# Designing a minibinder against lactoylglutathione lyase

The target is a bacterial lactoylglutathione lyase.

Target sequence: MKIKHLSLSTKHPERCATLLAALTEGEAKPFPSPTMDRAWLCVWNEAENSLIEFIPDDYALCYGEHAATYVRQPAPVAFNAAHVMLETTQSIEALACIADQHGLVHRFRPRFGGPLYEVWLDEALLIEFWSPEIQAYAAKL

Starting binder sequence: MTEEEIIKELLKEIEEKVKDQGPQLLEILEIAEGYNAKELKMLLGYVDFILENKDFSPKVIRFIVDGLKEEKKEILEERKEKEEGGEENN

Here is the predicted structure of the unmutated complex.
């Protein structure tokens, strides 16, 4: 089983898409929607449905009459726990350099089961990276 | 081997691997203080990670060592919480 794409909620869809595109050599572009404005995508492969949707946090997904639809809501006042880990070809050096250039919070997280690299696209949105060095380390475990 | 003997062997190996690698890696000796055998095996694994990736810049090595220091704080916090019956932090 593979995850093809997913959506993440944020106050800053364009900025998050642009930052993730910079970190991963993806393409940031507007998400076209008839019921939602200000949504953005970070795309790696459109034909393979390899992308992340960044949804403004003042929209919610609703069951809808015939299909899922986006509706306006008050933005939540609390953080949420949604995040994702991405396998990447970007080295820890490249990730750290780009995160520093953009003033992002980022950390190396050593764990008993192997490390991960944290990059926060803003104060509420975490992307975890499984870099080539980390993949190689995990393969030896 | 006893756990104490395993700890001595792991500490010896960590010391040998970090002593000629510059001041950033010497900080790992302080991180090792008070670790049990499982924690020292983990720490040695990250020493090997650094040494096997020779092209890591001093900045990346700084981030790894800082991450190891933060992990130690979490490990010690978890020990304290278990002794007090507290919950593990999220």
């Amino acid at each position: 089983m593979k995850i093809k794409h997913l959506s993440l909620s944020t106050k800053h869809p364009e900025r998050c898409a642009t930052l993730l595109a910079a970190l991963t050599e993806g393409e940031a572009k507007p998400f076209p929607s008839p019921t939602m404005d200000r949504a953005w995508l970070c795309v790696w492969n459109e034909a393979e449905n390899s992308l992340i949707e960044f949804i403004p946090d003042d929209y919610a997904l609703c069951y809808g009459e015939h299909a899922a639809t986006y509706v306006r809501q008050p933005a939540p006042v609390a953080f949420n726990a949604a995040h994702v880990m991405l396998e990447t070809t970007q080295s820890i050096e490249a990730l750290a350099c780009i995160a520093d250039q953009h003033g992002l919070v980022h950390r190396f997280r050593p764990r008993f089961g192997g490390p991960l690299y944290e990059v926060w696209l803003d104060e509420a949105l975490l992307i975890e990276f499984w870099s080539p060095e980390i993949q190689a380390y995990a393969a030896k475990l | 081997m006893t756990e104490e003997e395993i700890i001595k062997e792991l500490l010896k190996e960590i010391e040998e691997k970090v002593k000629d690698q510059g001041p950033q890696l010497l900080e790992i000796l302080e991180i090792a203080e008070g670790y049990n055998a499982k924690e020292l095996k983990m720490l040695l694994g990250y020493v090997d990670f650094i040494l096997e990736n020779k092209d890591f810049s001093p900045k990346v090595i700084r981030f790894i060592v800082d991450g190891l220091k933060e992990e130690k704080k979490e490990i010690l916090e978890e020990r304290k919480e278990k002794e007090e019956g507290g919950e593990e932090n999220n």

All structures and binding effects here are computed predictions that only experiments could confirm.

## Variant 1: M42L

The replacement M42L, in helix 3 of the binder, gives a predicted loss against the starting design, our first reference. Leucine still touches target F112, as methionine does, but binder E39 loses contact with that ring and binder Y46 no longer rests against target R111. The longer, more flexible methionine may fit better among these neighbours, and it stays.

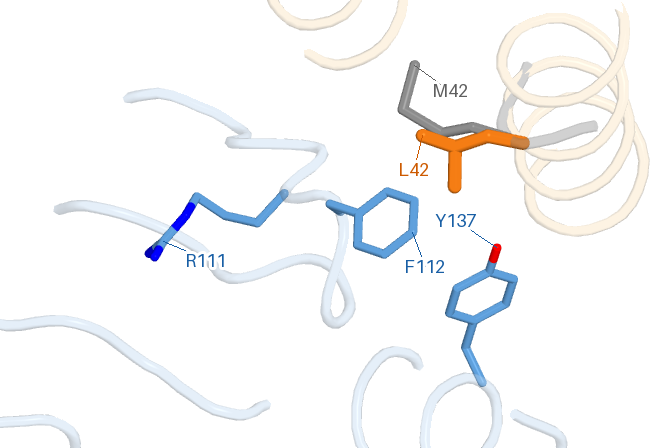
M42L, with the old side chain in gray, the new one in orange, and target R111, F112 and Y137 in blue. Throughout, dashed lines are the polar contacts of just the one model drawn; the description keeps to bonds found in a majority of the models.

## Variant 2: E52D

Shortening an acidic side chain in helix 3 with E52D leaves predicted binding about the same. Both glutamate and aspartate form a salt bridge with target K140, suggesting that the flexible lysine can accommodate either length. The reference keeps E52.

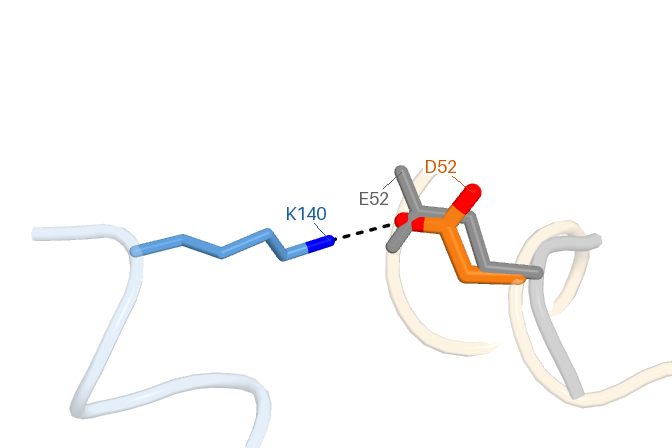
E52D beside target K140.

## Variant 3: F56I

F56I, in the loop between binder helices 3 and 4, brings a predicted loss. Phenylalanine lies against target I92 and E133, whereas isoleucine only grazes target E93. Both side chains are hydrophobic, so the reach and flat shape of the ring probably matter here. F56 is retained.

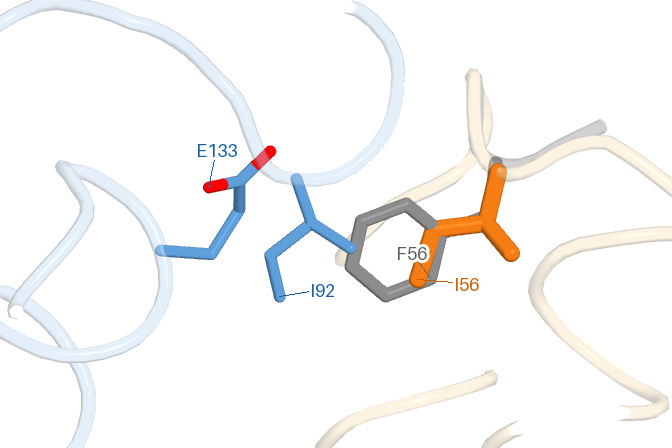
F56I with target I92 and E133.

## Variant 4: Y46F

A predicted loss follows Y46F, which removes a hydroxyl from helix 3. Tyrosine sits against target F108, P110, R111 and P115 and forms a hydrogen bond to the R111 backbone. Phenylalanine keeps much of this packing and adds target Y137, but gives up R111.

Elsewhere, binder E39 leaves target F112, while binder E74 gains a salt bridge with target R109. The missing hydrogen bond is a likely cause of the loss, and Y46 stays.

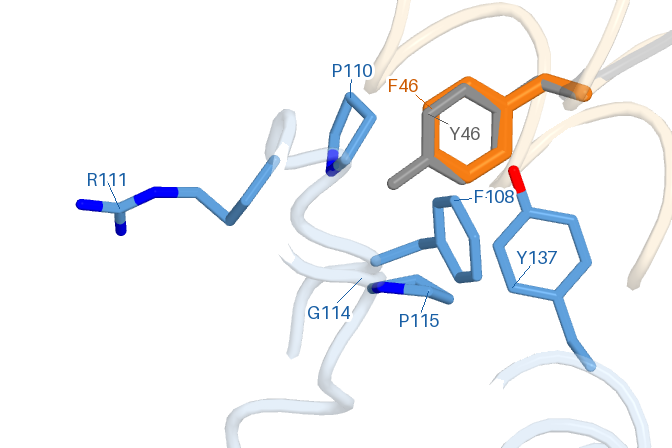
Y46F among target F108, P110, R111, G114, P115 and Y137.

## Variant 5: E71F

In helix 4, E71F produces a predicted gain. Glutamate makes only glancing contact with target P110, while phenylalanine lies along target P110, R111 and F112. Binder Y46 stops packing against R111 but keeps its hydrogen bond to that backbone.

Proline and phenylalanine offer nonpolar surfaces that suit an aromatic ring, so covering this target loop plausibly explains the gain. The variant carrying E71F becomes the reference.

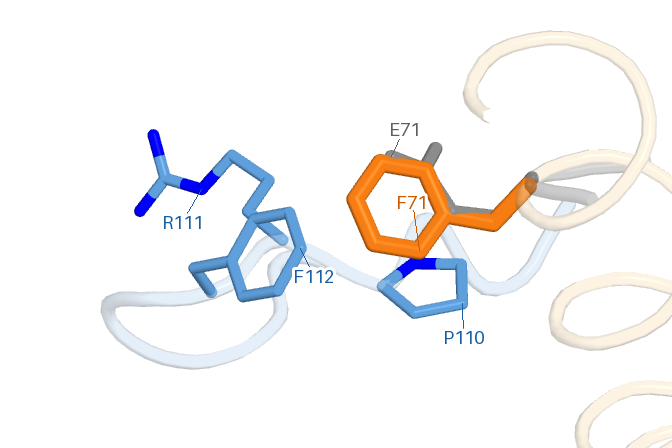
E71F with target P110, R111 and F112.

## Variant 6: E78Q

E78Q removes a charge farther along helix 4, with essentially no change in predicted binding. Neither side chain makes a lasting contact with the target, which probably explains the indifference. The replacement is not carried forward.

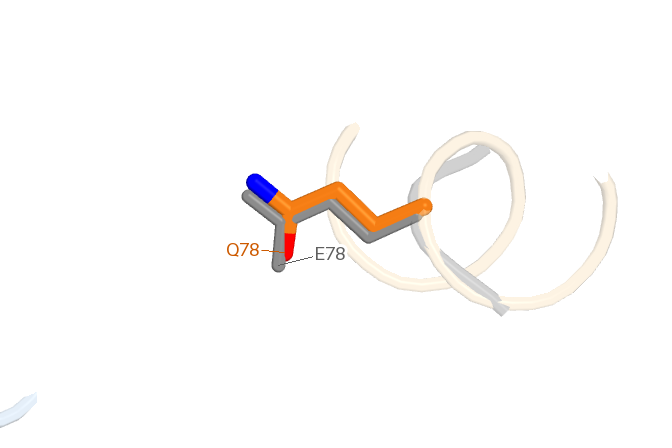
E78Q, with no target residue near enough to be drawn.

## Variant 7: E39V

The helix 3 replacement E39V results in a predicted loss. Valine touches target F112 just as glutamate does, but binder F71 loses target P110 and R111, and binder I75 loses F112. A short, branched side chain may alter how the target loop sits against the two helices, so extra hydrophobicity is no guarantee of a better fit. E39 remains.

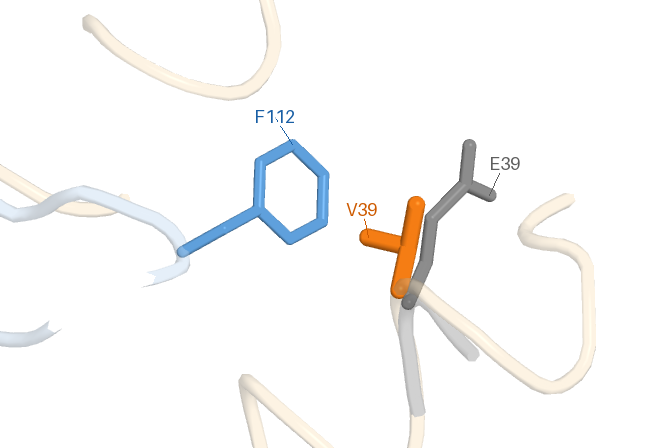
E39V next to target F112.

## Variant 8: E52P

Placing proline in helix 3 with E52P leads to a predicted loss. The salt bridge to target K140 disappears, and proline finds no stable partner, although binder Y46 picks up target G114 and binder F49 picks up target P115.

Since aspartate is tolerated here, the missing charge is a reasonable explanation. Proline also lacks a backbone amide hydrogen and may distort the helix. The reference is unchanged.

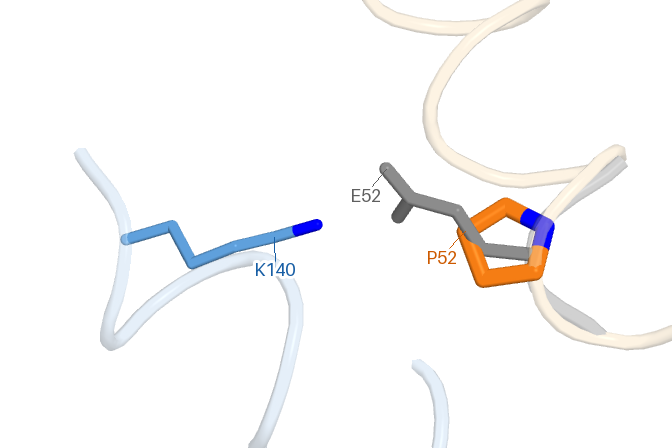
E52P with target K140.

## Variant 9: V60I

Predicted binding holds about level with V60I in helix 4. Isoleucine meets the same target residues as valine, I92 and E93, while nearby binder F63 trades target A96 for Y117. There seems to be room for the extra carbon but little reward for it, and V60 stays.

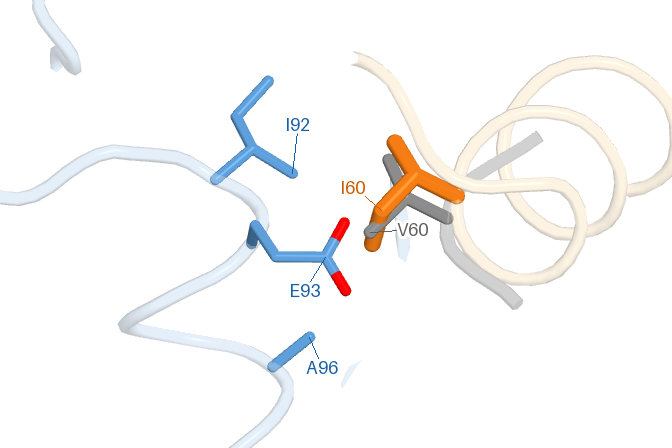
V60I near target I92, E93 and A96.

## Variant 10: F63W

F63W enlarges an aromatic side chain in helix 4 and gives a predicted loss. Tryptophan keeps the phenylalanine's contacts with target A96 and H106 and extends to R107, F108 and Y117. Binder Y46 also gains contacts with target G114 and Y137.

However, binder F49 separates from target I92 and I134, and binder V60 from I92. The larger ring appears to make its contacts at the expense of more useful hydrophobic packing nearby. It is not adopted.

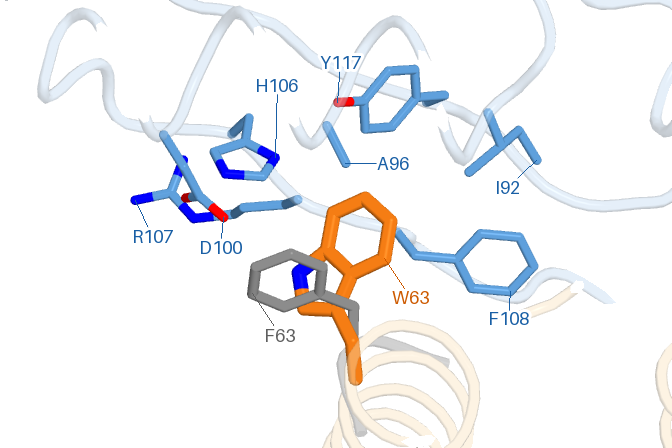
F63W among target I92, A96, D100, H106, R107, F108 and Y117.

## Variant 11: G67Y

With G67Y in helix 4, the prediction shows neither a clear gain nor a clear loss. Glycine only skims target F108 and P110, whereas tyrosine rests on both and on R107. Binder F49 gains target P115, and binder F63 shifts from target A96 to R107 and F108, but binder V60 loses target I92. These changes may roughly cancel. The reference keeps G67.

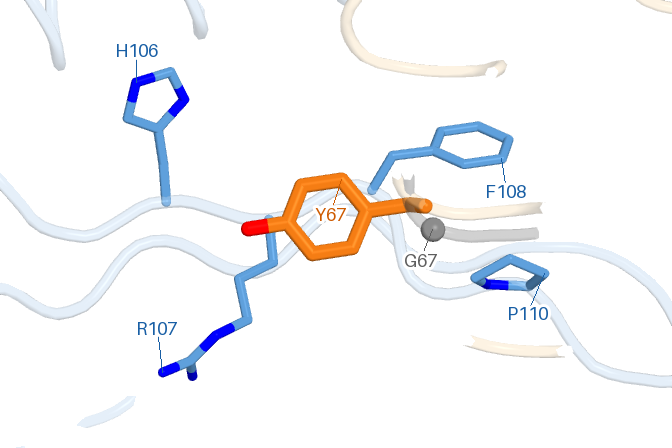
G67Y with target H106, R107, F108 and P110.

## Variant 12: N53E

N53E, in the loop after helix 3, comes out as a predicted loss. Both side chains touch target E133, but the new glutamate brings its own negative charge close to that acid. Repulsion is the likely cost, and the neutral N53 is kept.

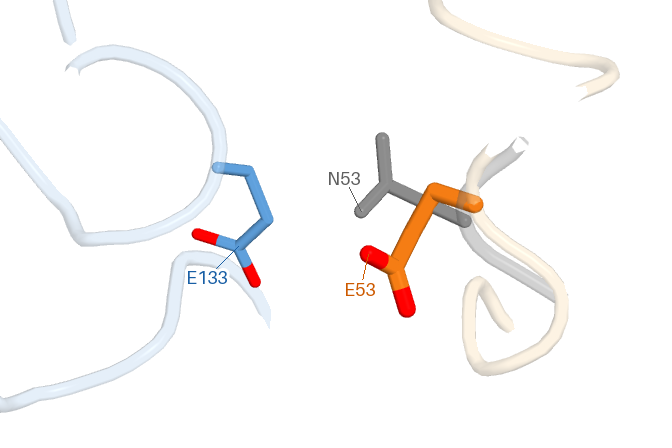
N53E beside target E133.

## Variant 13: Y46Q

Exchanging the helix 3 tyrosine for glutamine, Y46Q, causes a predicted loss. The hydrogen bond to the target R111 backbone goes, and close packing with target F108, P110 and P115 gives way to faint contact with F108, P115 and Y137. A polar group alone seems insufficient without the ring to position it and fill the space. Y46 remains.

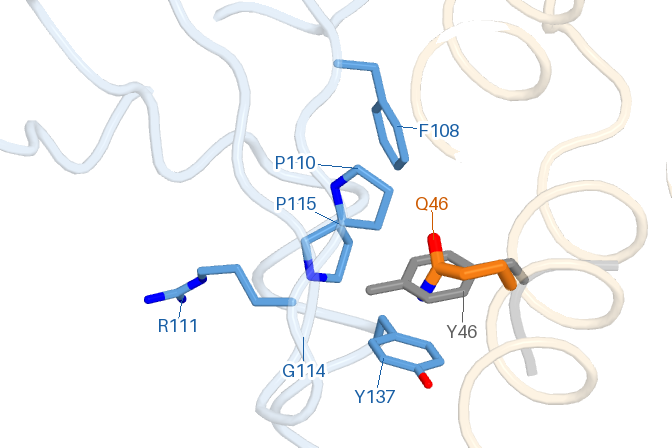
Y46Q with target F108, P110, R111, G114, P115 and Y137.

## Variant 14: G67I

G67I in helix 4 yields a large predicted loss. Isoleucine presses against target F108 and P110, which glycine hardly reaches. Among the surrounding shifts, binder V60 loses target I92 and binder F63 loses target A96.

Those same contacts vanish with the tolerated G67Y, so they do not explain the difference, and neither does size alone. One possibility is that isoleucine, which branches right next to the backbone, crowds a spot that tyrosine can bend away from. G67 stays.

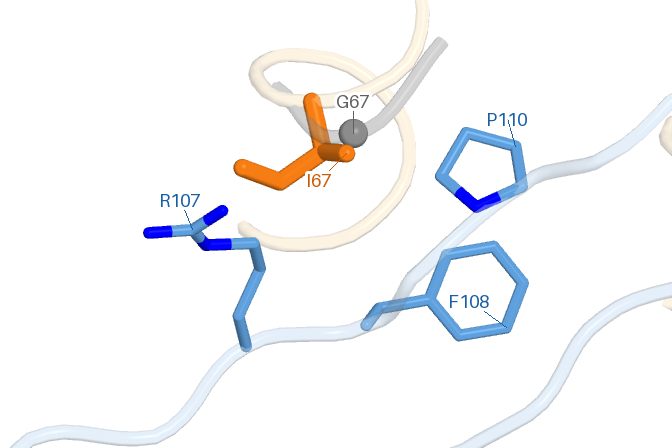
G67I near target R107, F108 and P110.

## Variant 15: Y46D

For Y46D in helix 3, the predicted loss is large. Aspartate forms a hydrogen bond to target Y137 but gives up the tyrosine's packing and its bond to the target R111 backbone. Binder V60 and I75 also lose target I92 and F112, respectively, though binder E74 pairs with target R109.

The penalty exceeds that of neutral glutamine, perhaps because a charge is costly to strip of water beside a largely nonpolar patch. The reference retains Y46.

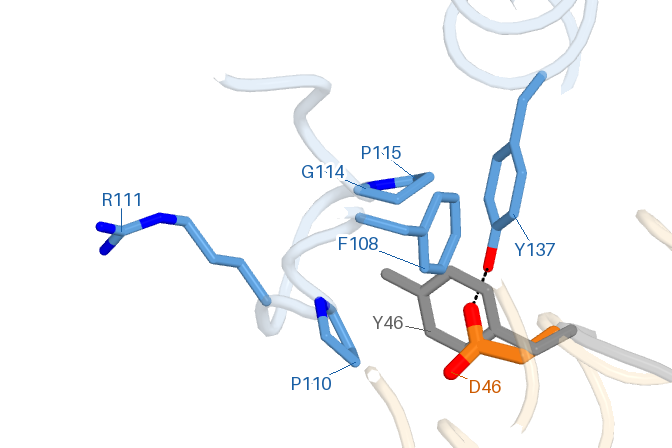
Y46D among target F108, P110, R111, G114, P115 and Y137.

## Variant 16: F56E

F56E puts an acid in the loop before helix 4, and the outcome is a predicted loss. The ring's contacts with target I92 and E133 vanish, and glutamate merely brushes target E93. Binder S57 loses its backbone hydrogen bond to E93, binder V60 leaves E93, and binder K59 touches it while giving up its salt bridge with target D100.

A salt bridge between binder E74 and target R109 does not make up the difference. As with F56I, the result suggests that the ring helps seat this loop, and F56 stays.

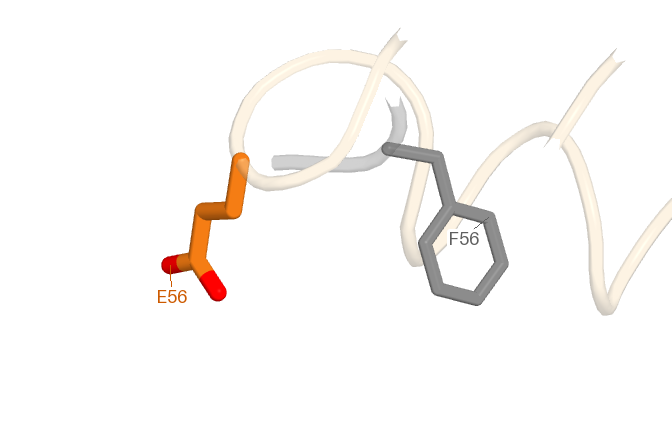
F56E, with the old binder overlaid on the new pose and no target residue close enough to be drawn.

## Variant 17: F49Y

Adding a hydroxyl in helix 3 through F49Y brings a large predicted loss. Phenylalanine nestles among target I92, F108, E133, I134 and Y137. Tyrosine loses both isoleucines, and binder F56 also parts from I92, while binder Y46 gains target Y137. This mostly hydrophobic pocket probably has little room for the hydroxyl and no suitable partner for it. F49 is kept.

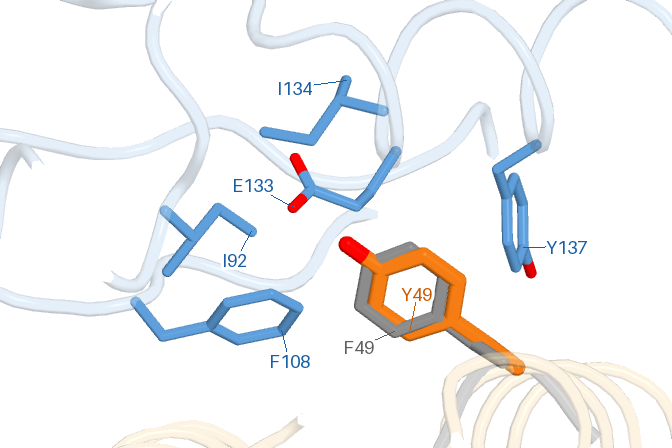
F49Y with target I92, F108, E133, I134 and Y137.

## Variant 18: F63N

F63N, a smaller and polar replacement in helix 4, gives a predicted gain. The ring's contacts with target A96 and H106 are exchanged for a hydrogen bond to target Y117. Taken with the result for tryptophan, this suggests that the site suits a compact hydrogen-bonding group better than added bulk. F63N joins E71F in the new reference.

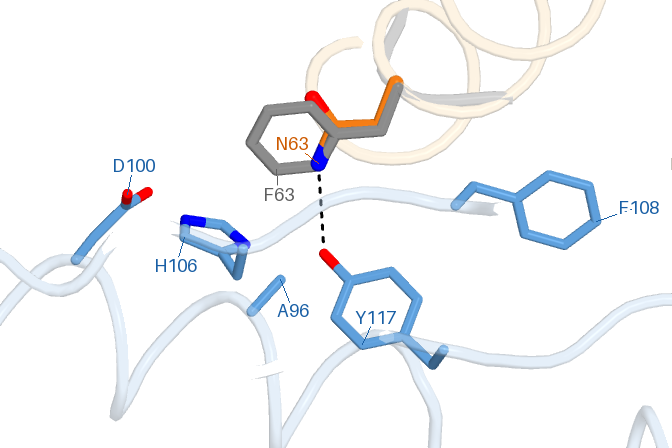
F63N among target A96, D100, H106, F108 and Y117.

## Variant 19: K38Y

K38Y in helix 3 makes no appreciable difference to predicted binding. Lysine and tyrosine both lean against target F112, so the nonpolar stretch of the lysine may already serve as well as a ring. The reference keeps K38.

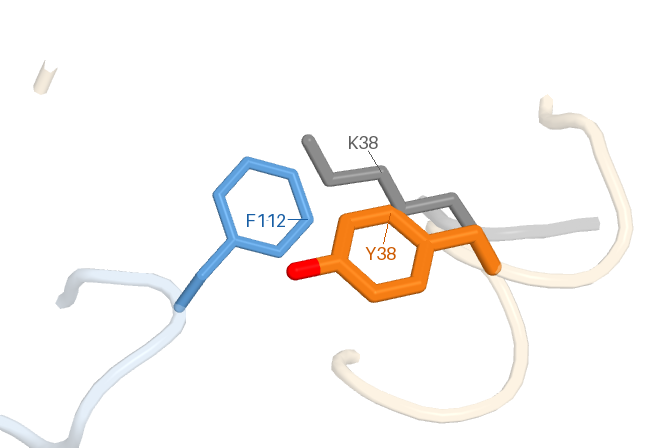
K38Y beside target F112.

## The final design and what the target favors

The best design carries E71F/F63N and shows a large predicted gain over the start, with a confidently modelled interface.

Final binder sequence: MTEEEIIKELLKEIEEKVKDQGPQLLEILEIAEGYNAKELKMLLGYVDFILENKDFSPKVIRNIVDGLKEFKKEILEERKEKEEGGEENN

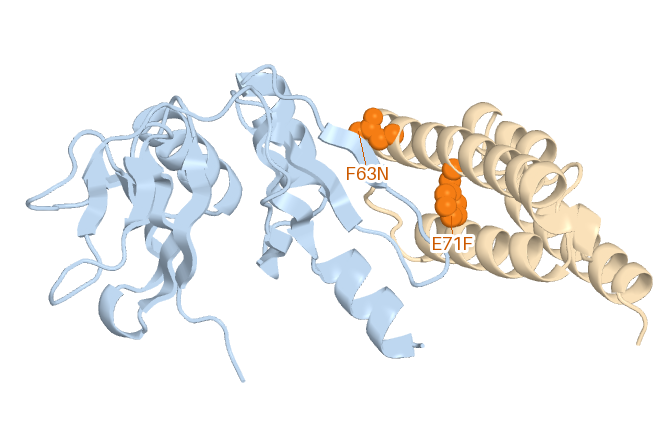
The whole final complex, with the target in pale blue, the binder in pale orange, and the side chains changed by E71F/F63N as orange spheres.

The predictions favor an interface built on aromatic binder residues, each matched to its site. Position 46 calls for tyrosine, whose ring covers target F108, P110 and P115 while it forms a hydrogen bond to the R111 backbone. Position 49 prefers phenylalanine in the pocket lined by target I92 and I134. Phenylalanine also suits position 56, against target I92 and E133, and position 71, along the target loop from P110 to F112.

Around this core, the models favor a small hydrogen-bonding residue, asparagine, at binder position 63 facing target Y117. They accept either acid at position 52 opposite target K140 and prefer a neutral residue at 53 beside target E133. Near target F112, binder E39 and M42 fare better than the branched alternatives tried. The final model also links binder S57, K59 and E74 to target E93, D100 and R109, respectively, although no variant tests these positions directly. The replacements tried at binder positions 38, 60 and 78 make little predicted difference.

The predictions argue most strongly against aspartate at binder position 46, tyrosine at 49 and isoleucine at 67. They also disfavor proline at 52, an acid at 53, removal of the ring at 56 and tryptophan at 63. Overall, they favor new contacts that match the local chemistry and leave the hydrophobic packing around target I92 and F108 intact.